# Tuning a minibinder against a bacterial phosphopantetheinyl transferase

The target is a bacterial 4'-phosphopantetheinyl transferase, from an enzyme family that activates carrier proteins using coenzyme A.

Target sequence: MTVLPSGGPPSAGSSSRTALPLLIGPTMPDPGDPAWSAWLTDAERAYAAGRRRAAEHLAARRLAKLAALRALDWPGEPPWSDLAVERPGGGRPVLRLGGGLADWCAGQGLGAPGISLTHAAGHAAALAWLAPGEQR

Starting minibinder, 66 residues: MSEEEIYSAILRNAEDPNSYVRIRVVKRDGEYFAEVYDENGKLLGIRKYSKRAARRFIEQLKRLQQ

Here is the predicted structure of the unmutated complex.
Amino acid sequence: MTVLPSGGPPSAGSSSRTALPLLIGPTMPDPGDPAWSAWLTDAERAYAAGRRRAAEHLAARRLAKLAALRALDWPGEPPWSDLAVERPGGGRPVLRLGGGLADWCAGQGLGAPGISLTHAAGHAAALAWLAPGEQR
Amino acid sequence: MSEEEIYSAILRNAEDPNSYVRIRVVKRDGEYFAEVYDENGKLLGIRKYSKRAARRFIEQLKRLQQ
């Protein structure tokens, strides 16, 4: 009988690729703040600009990128230009990976993490996950 | 072989009213897991948690469910 470890310290990064990152954060800075361009694509910013409570949409997308990187156990500075949240066909948001991040994931046997975006009580939130058995 | 659902929550996608994920936190054979399902019941993700990590995850989910 093998006893599985429980509650041990996390490896490098959060709890390694074993976590389902759920990030919750404030809806700031203001939607017009130029700082958003460091984290989000022009398309993402244009999408949010057309919505009520635009800062919630911007913050959720930034959190989704961070949650996805934590799910991947990405070891460095976030490669913001390699991540984009899209809504193909106007449906469920998906995360697209590009550039070096996409290559790194392919080398690890990983696809793009799944994401879910939401908000409550004036905060934005994002959940990210890897498929079961991914990383074989 | 035993399983107990400790907590369950739905996180609705604010940008697509037809989609959501269901999250289950379960204790299975003495171990804790968090599971993510789509609206059709397909398992999208699963992670093993320590008891403490599971409790923290549940607290985060409860904050979103107010």

The target's site includes a largely hydrophobic surface formed by Leu20, Leu22, Ile24, Ala125, Leu127 and Trp129. It also takes in the strand around Thr118 and a polar region containing Tyr47, His57, Arg61, Arg87 and Arg92.

Every structure and binding outcome here is computed, and none is measured. Each variant makes substitutions in the baseline, the best binder so far, and is compared with it.

## 1. Leu64→Glu

Q: What does Leu64→Glu do in the binder's helix?

A: Computed binding goes down sharply. Leucine rests against target Leu22, Ile24, Ala120 and Ala125, while glutamate keeps only Ile24. Binder Phe57 and Leu61 also lose hydrophobic contacts. Placing a charge in this oily patch is probably costly, and leucine stays.

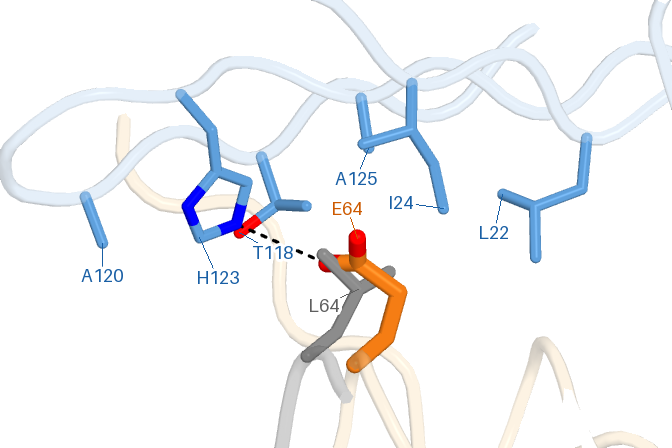
Leu64→Glu near target Leu22, Ile24, Ala120 and Ala125, with the old side chain gray, the new one orange and target residues blue. These views use one predicted model apiece and draw its polar contacts as dashes; some don't hold up in repeat predictions, and the text doesn't count them.

## 2. Ile23→Lys + Gln60→Glu

Q: How does the binder fare with Ile23→Lys + Gln60→Glu?

A: It underperforms badly in silico, with no reliable bound structure. In the baseline, strand residue Ile23 touches target Leu127, and helix residue Gln60 hydrogen-bonds to the backbone of target Leu22. Either new charge could disturb this hydrophobic region, and both are dropped.

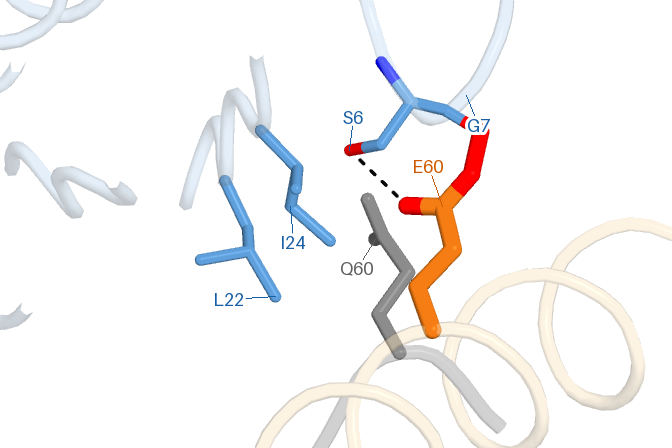
Gln60→Glu beside target Leu22 and Ile24.

## 3. Ala14→Gly + Ser19→Ile

Q: What follows from the loop substitutions Ala14→Gly + Ser19→Ile?

A: The variant is predicted to bind better and becomes the baseline. Serine only grazes target Arg92, whereas isoleucine settles against Gly91 and Arg92. Binder position 14 stays in marginal contact, and binder Glu15 loses a backbone hydrogen bond to target Arg87. The larger side chain plausibly buries more surface, though this variant cannot separate the substitutions.

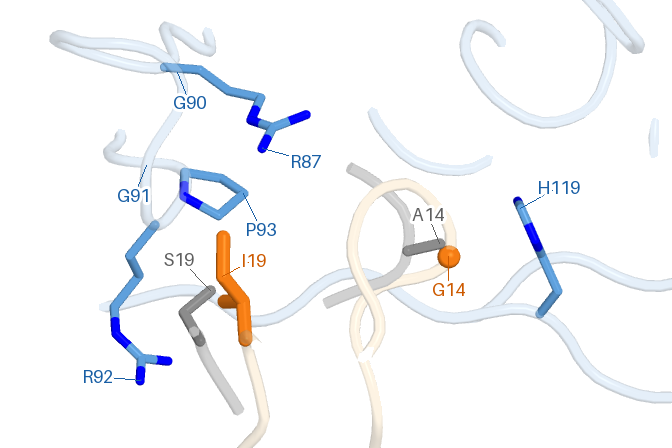
Ala14→Gly + Ser19→Ile with target Gly91, Arg92 and His119.

## 4. Tyr49→Lys

Q: What happens with Tyr49→Lys in another binder loop?

A: The modelled interaction gets stronger, and Lys49 is carried forward. Tyrosine lies against target Ala19 and hydrogen-bonds to the Leu20 backbone, while lysine bonds to the Ala19 backbone instead. Binder Gln60 also gains contact with target Ile24, so the benefit may be partly indirect.

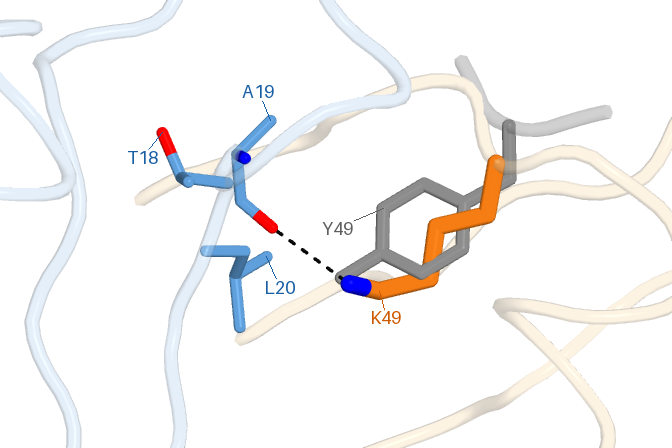
Tyr49→Lys beside target Thr18, Ala19 and Leu20.

## 5. Leu61→Met

Q: How does the binder's helix take Leu61→Met?

A: The substitution is predicted to weaken binding and is discarded. Both side chains reach target Leu22, but binder Ile23 loses target Leu127, and binder Gln60 loses target Ile24. The longer, unbranched methionine may shift the surrounding fit.

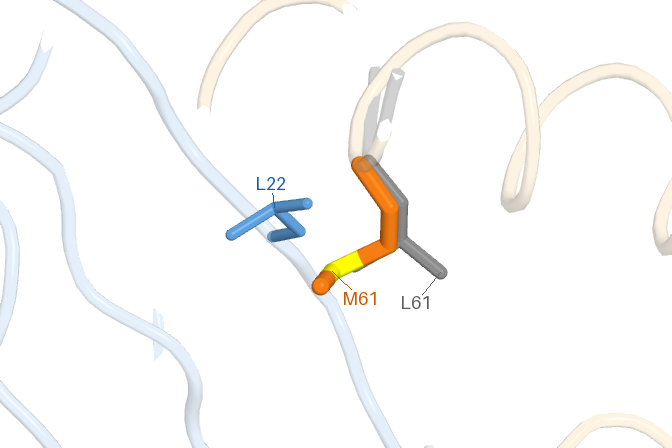
Leu61→Met next to target Leu22.

## 6. Leu44→Gln

Q: What comes of Leu44→Gln, a polar swap in the binder's fourth strand?

A: Computed binding is about the same, so the baseline stands. Glutamine lies against target Trp129 as leucine does and adds a backbone hydrogen bond to it, with no evident net benefit.

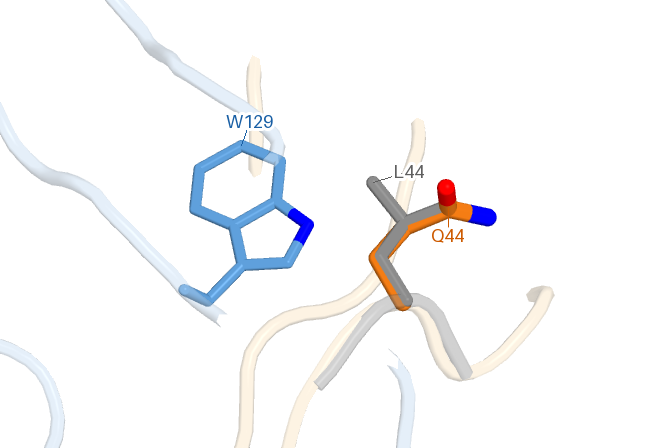
Leu44→Gln beside target Trp129.

## 7. Asp38→Tyr

Q: What does the loop substitution Asp38→Tyr change?

A: The variant is predicted to bind worse, and Asp38 stays. Tyrosine leans on target Arg92, which aspartate only brushes. However, binder Leu43 loses target Pro132 and binder Phe57 loses target Leu20, which may outweigh the local gain.

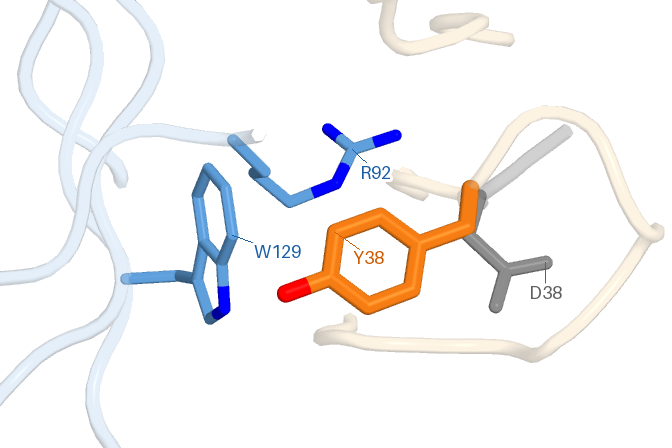
Asp38→Tyr with target Arg92 and Trp129.

## 8. Leu64→Val

Q: How does the smaller side chain of Leu64→Val compare?

A: It performs about equally in silico, and leucine is retained. Valine preserves the contacts with target Leu22, Ile24 and Ala125, suggesting that this patch allows some variation in nonpolar size.

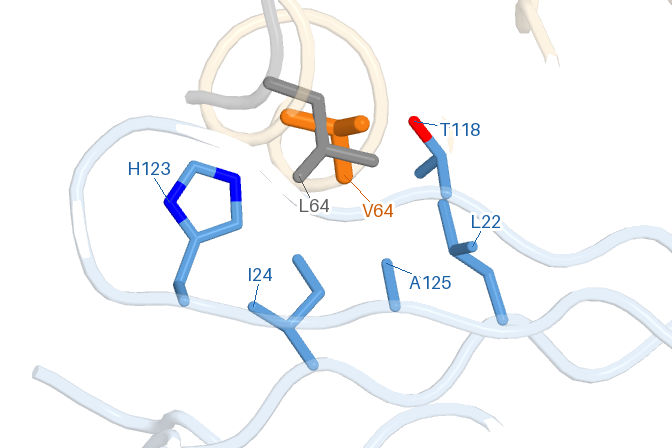
Leu64→Val among target Leu22, Ile24 and Ala125.

## 9. Leu64→Arg

Q: What about a positive charge there, with Leu64→Arg?

A: The modelled interaction gets much weaker, so leucine stays. Arginine gives up target Leu22 and only skims Ile24, Thr118 and Ala125, although binder Leu11 gains contact with Thr118. Taken with glutamate and valine, this suggests a patch that accepts nonpolar groups and resists either charge.

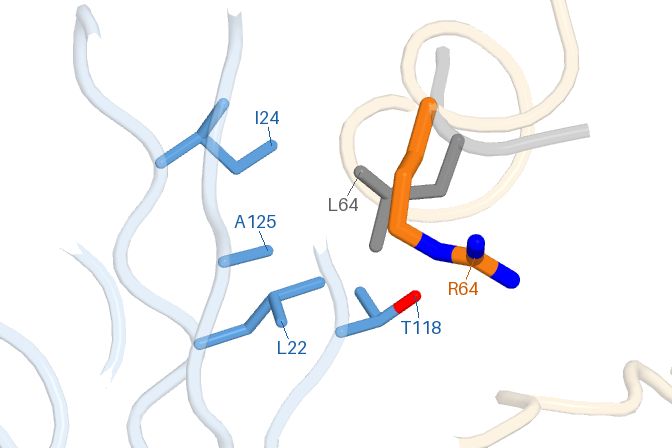
Leu64→Arg near target Leu22, Ile24, Thr118 and Ala125.

## 10. Arg12→Ala + Val21→Pro

Q: What does Arg12→Ala + Val21→Pro do in the binder's first two strands?

A: Computed binding falls steeply, and the pair is rejected. The baseline's Arg12 makes a backbone hydrogen bond to target Thr118 and its Val21 touches target Ser116, but the variant cannot be placed with confidence. Proline lacks a backbone NH and may disrupt the strand, though losing arginine could also matter.

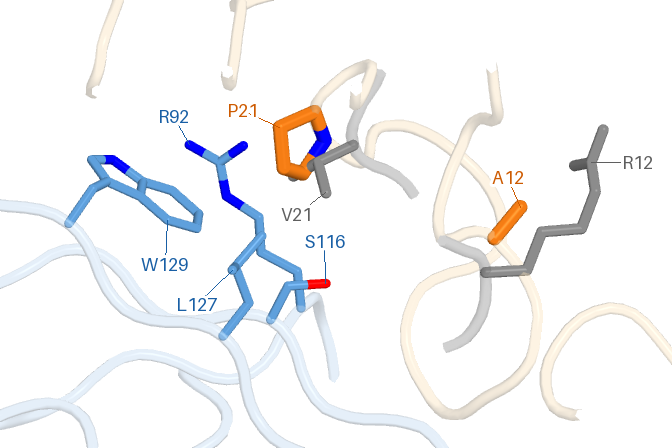
Arg12→Ala + Val21→Pro with target Arg92, Ser116, Leu127 and Trp129.

## 11. Ile19→Lys

Q: How does the binder respond to Ile19→Lys?

A: It is predicted to bind far worse, and Ile19 remains. Isoleucine sits against target Gly91 and Arg92, while the lysine variant has no dependable binding position. Repulsion from this arginine-bearing target loop is a plausible cause.

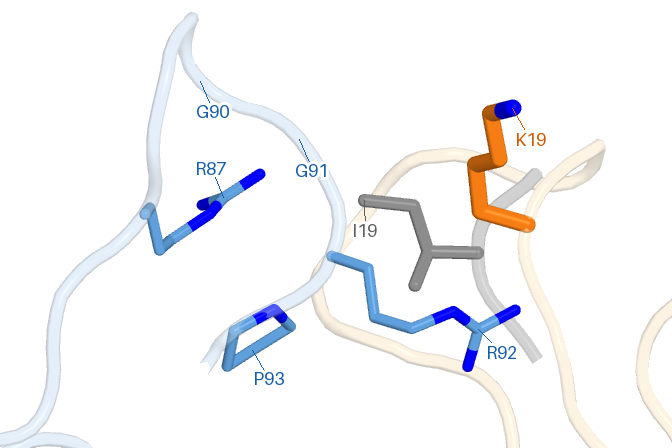
Ile19→Lys, laid onto the earlier design's pose, near target Arg87, Gly91 and Arg92.

## 12. Asn13→Asp

Q: What is the effect of Asn13→Asp in the same binder loop?

A: Computed binding goes up, and Asp13 joins the baseline. Asparagine makes only glancing contact with target Arg87, Pro93 and Leu117. Aspartate forms a salt bridge with Arg87, and binder Gly14 gains a backbone-to-backbone hydrogen bond with Leu117. Adding a complementary charge with little change in shape probably helps seat the loop.

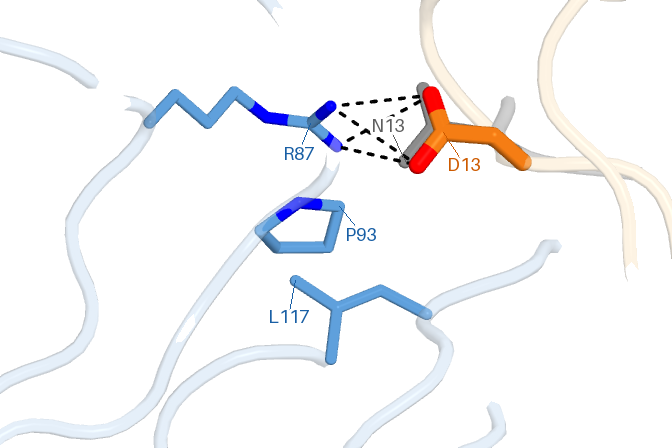
Asn13→Asp with target Arg87, Pro93 and Leu117.

## 13. Gly14→Ala

Q: What happens when Gly14→Ala restores the starting residue?

A: Predicted binding hardly moves, and glycine stays. Alanine keeps the backbone bond to target Leu117 and adds contact with Thr118 and His119. This hints that Ile19 drives the gain in variant 3, although the baseline has since changed.

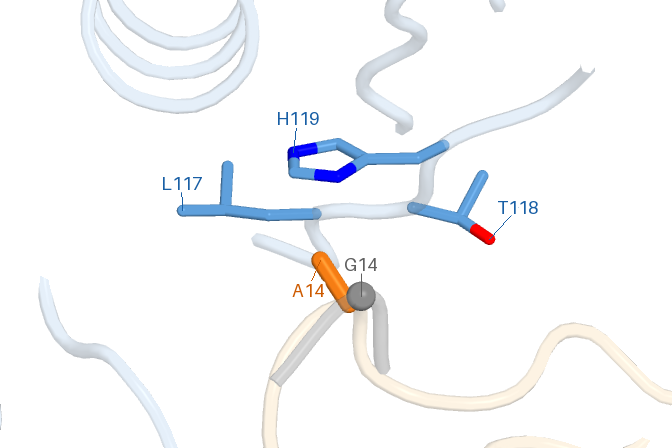
Gly14→Ala beside target Leu117, Thr118 and His119.

## 14. Leu44→Met

Q: How does Leu44→Met compare with the baseline?

A: The two are roughly level in silico, so leucine remains. Like glutamine, methionine maintains the contact with target Trp129 and adds a backbone hydrogen bond to it.

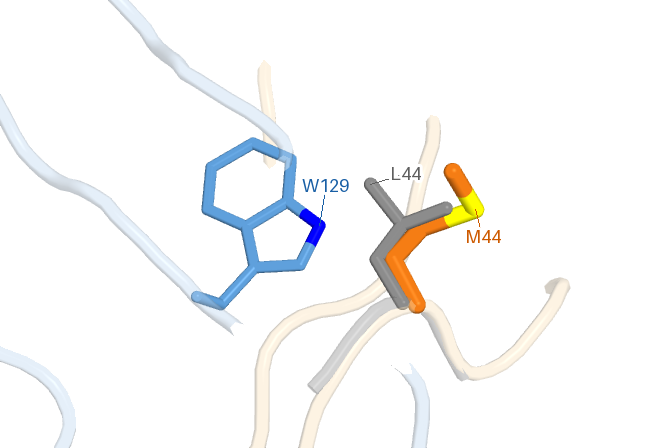
Leu44→Met next to target Trp129.

## 15. Leu44→Ala

Q: What does shortening that side chain with Leu44→Ala do?

A: The modelled interaction holds about steady, and the baseline is kept. Even alanine touches target Trp129. Binder Val21 gains contact with that ring while binder Val36 loses target Leu127, so small adjustments may offset one another.

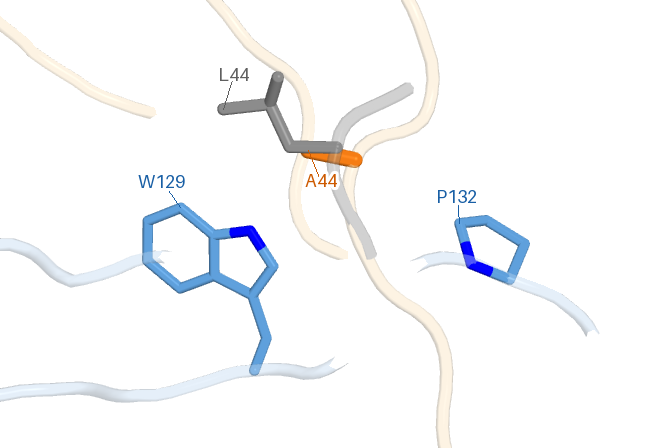
Leu44→Ala with target Trp129 and Pro132.

## 16. Gly14→Ser

Q: What results from adding a small polar side chain with Gly14→Ser?

A: Computed binding is essentially unchanged, and glycine is retained. Serine, like alanine, preserves the backbone bond to target Leu117 and reaches Thr118 and His119. That bond needs no side chain, which may explain the tolerance.

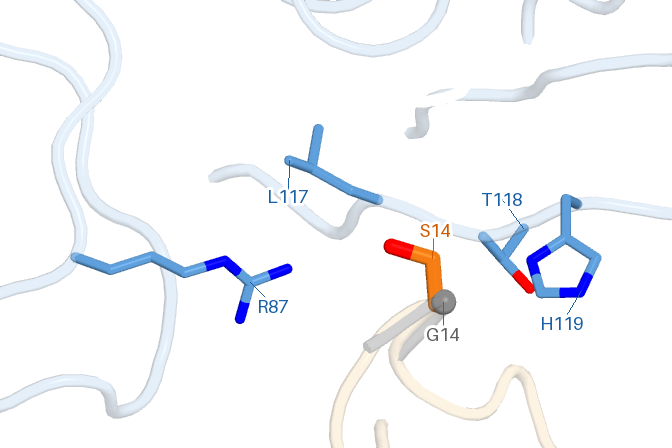
Gly14→Ser near target Leu117, Thr118 and His119.

## What this target wants from a binder

The best design is variant 12, carrying Asn13→Asp + Ala14→Gly + Ser19→Ile + Tyr49→Lys. It far outperforms the start in silico, and its interface is confidently predicted.

Final sequence: MSEEEIYSAILRDGEDPNIYVRIRVVKRDGEYFAEVYDENGKLLGIRKKSKRAARRFIEQLKRLQQ

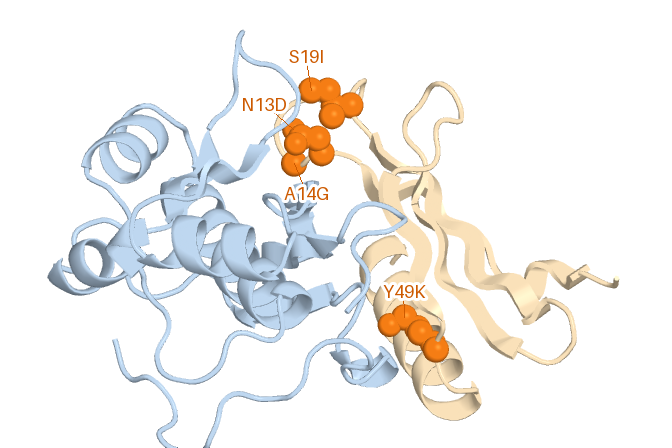
The final complex, with the target pale blue, the binder pale orange and side chains that differ from the start as orange spheres.

The predictions favor nonpolar cover for the target's hydrophobic surface. Binder Leu11, Ile23, Val36 and Phe57 meet target Leu127, while binder Leu61 and Leu64 meet target Leu22. Position 64 accepts leucine or valine, and position 61 prefers leucine to methionine.

Near the target's arginines, the favored binder has Asp13 pairing with Arg87 and Ile19 resting against Gly91 and Arg92. Its Glu15 also bridges to target Arg61 and Arg87, and its Glu39 to Arg92, though neither is varied here. Lysine is favored over tyrosine at binder position 49. Position 14 tolerates the small residues tried, and position 44 accepts varied size and polarity.

The predictions argue against a charge at binder position 64, lysine at 19 and tyrosine at 38. They also disfavor Ile23→Lys + Gln60→Glu and Arg12→Ala + Val21→Pro, each tested only as a pair.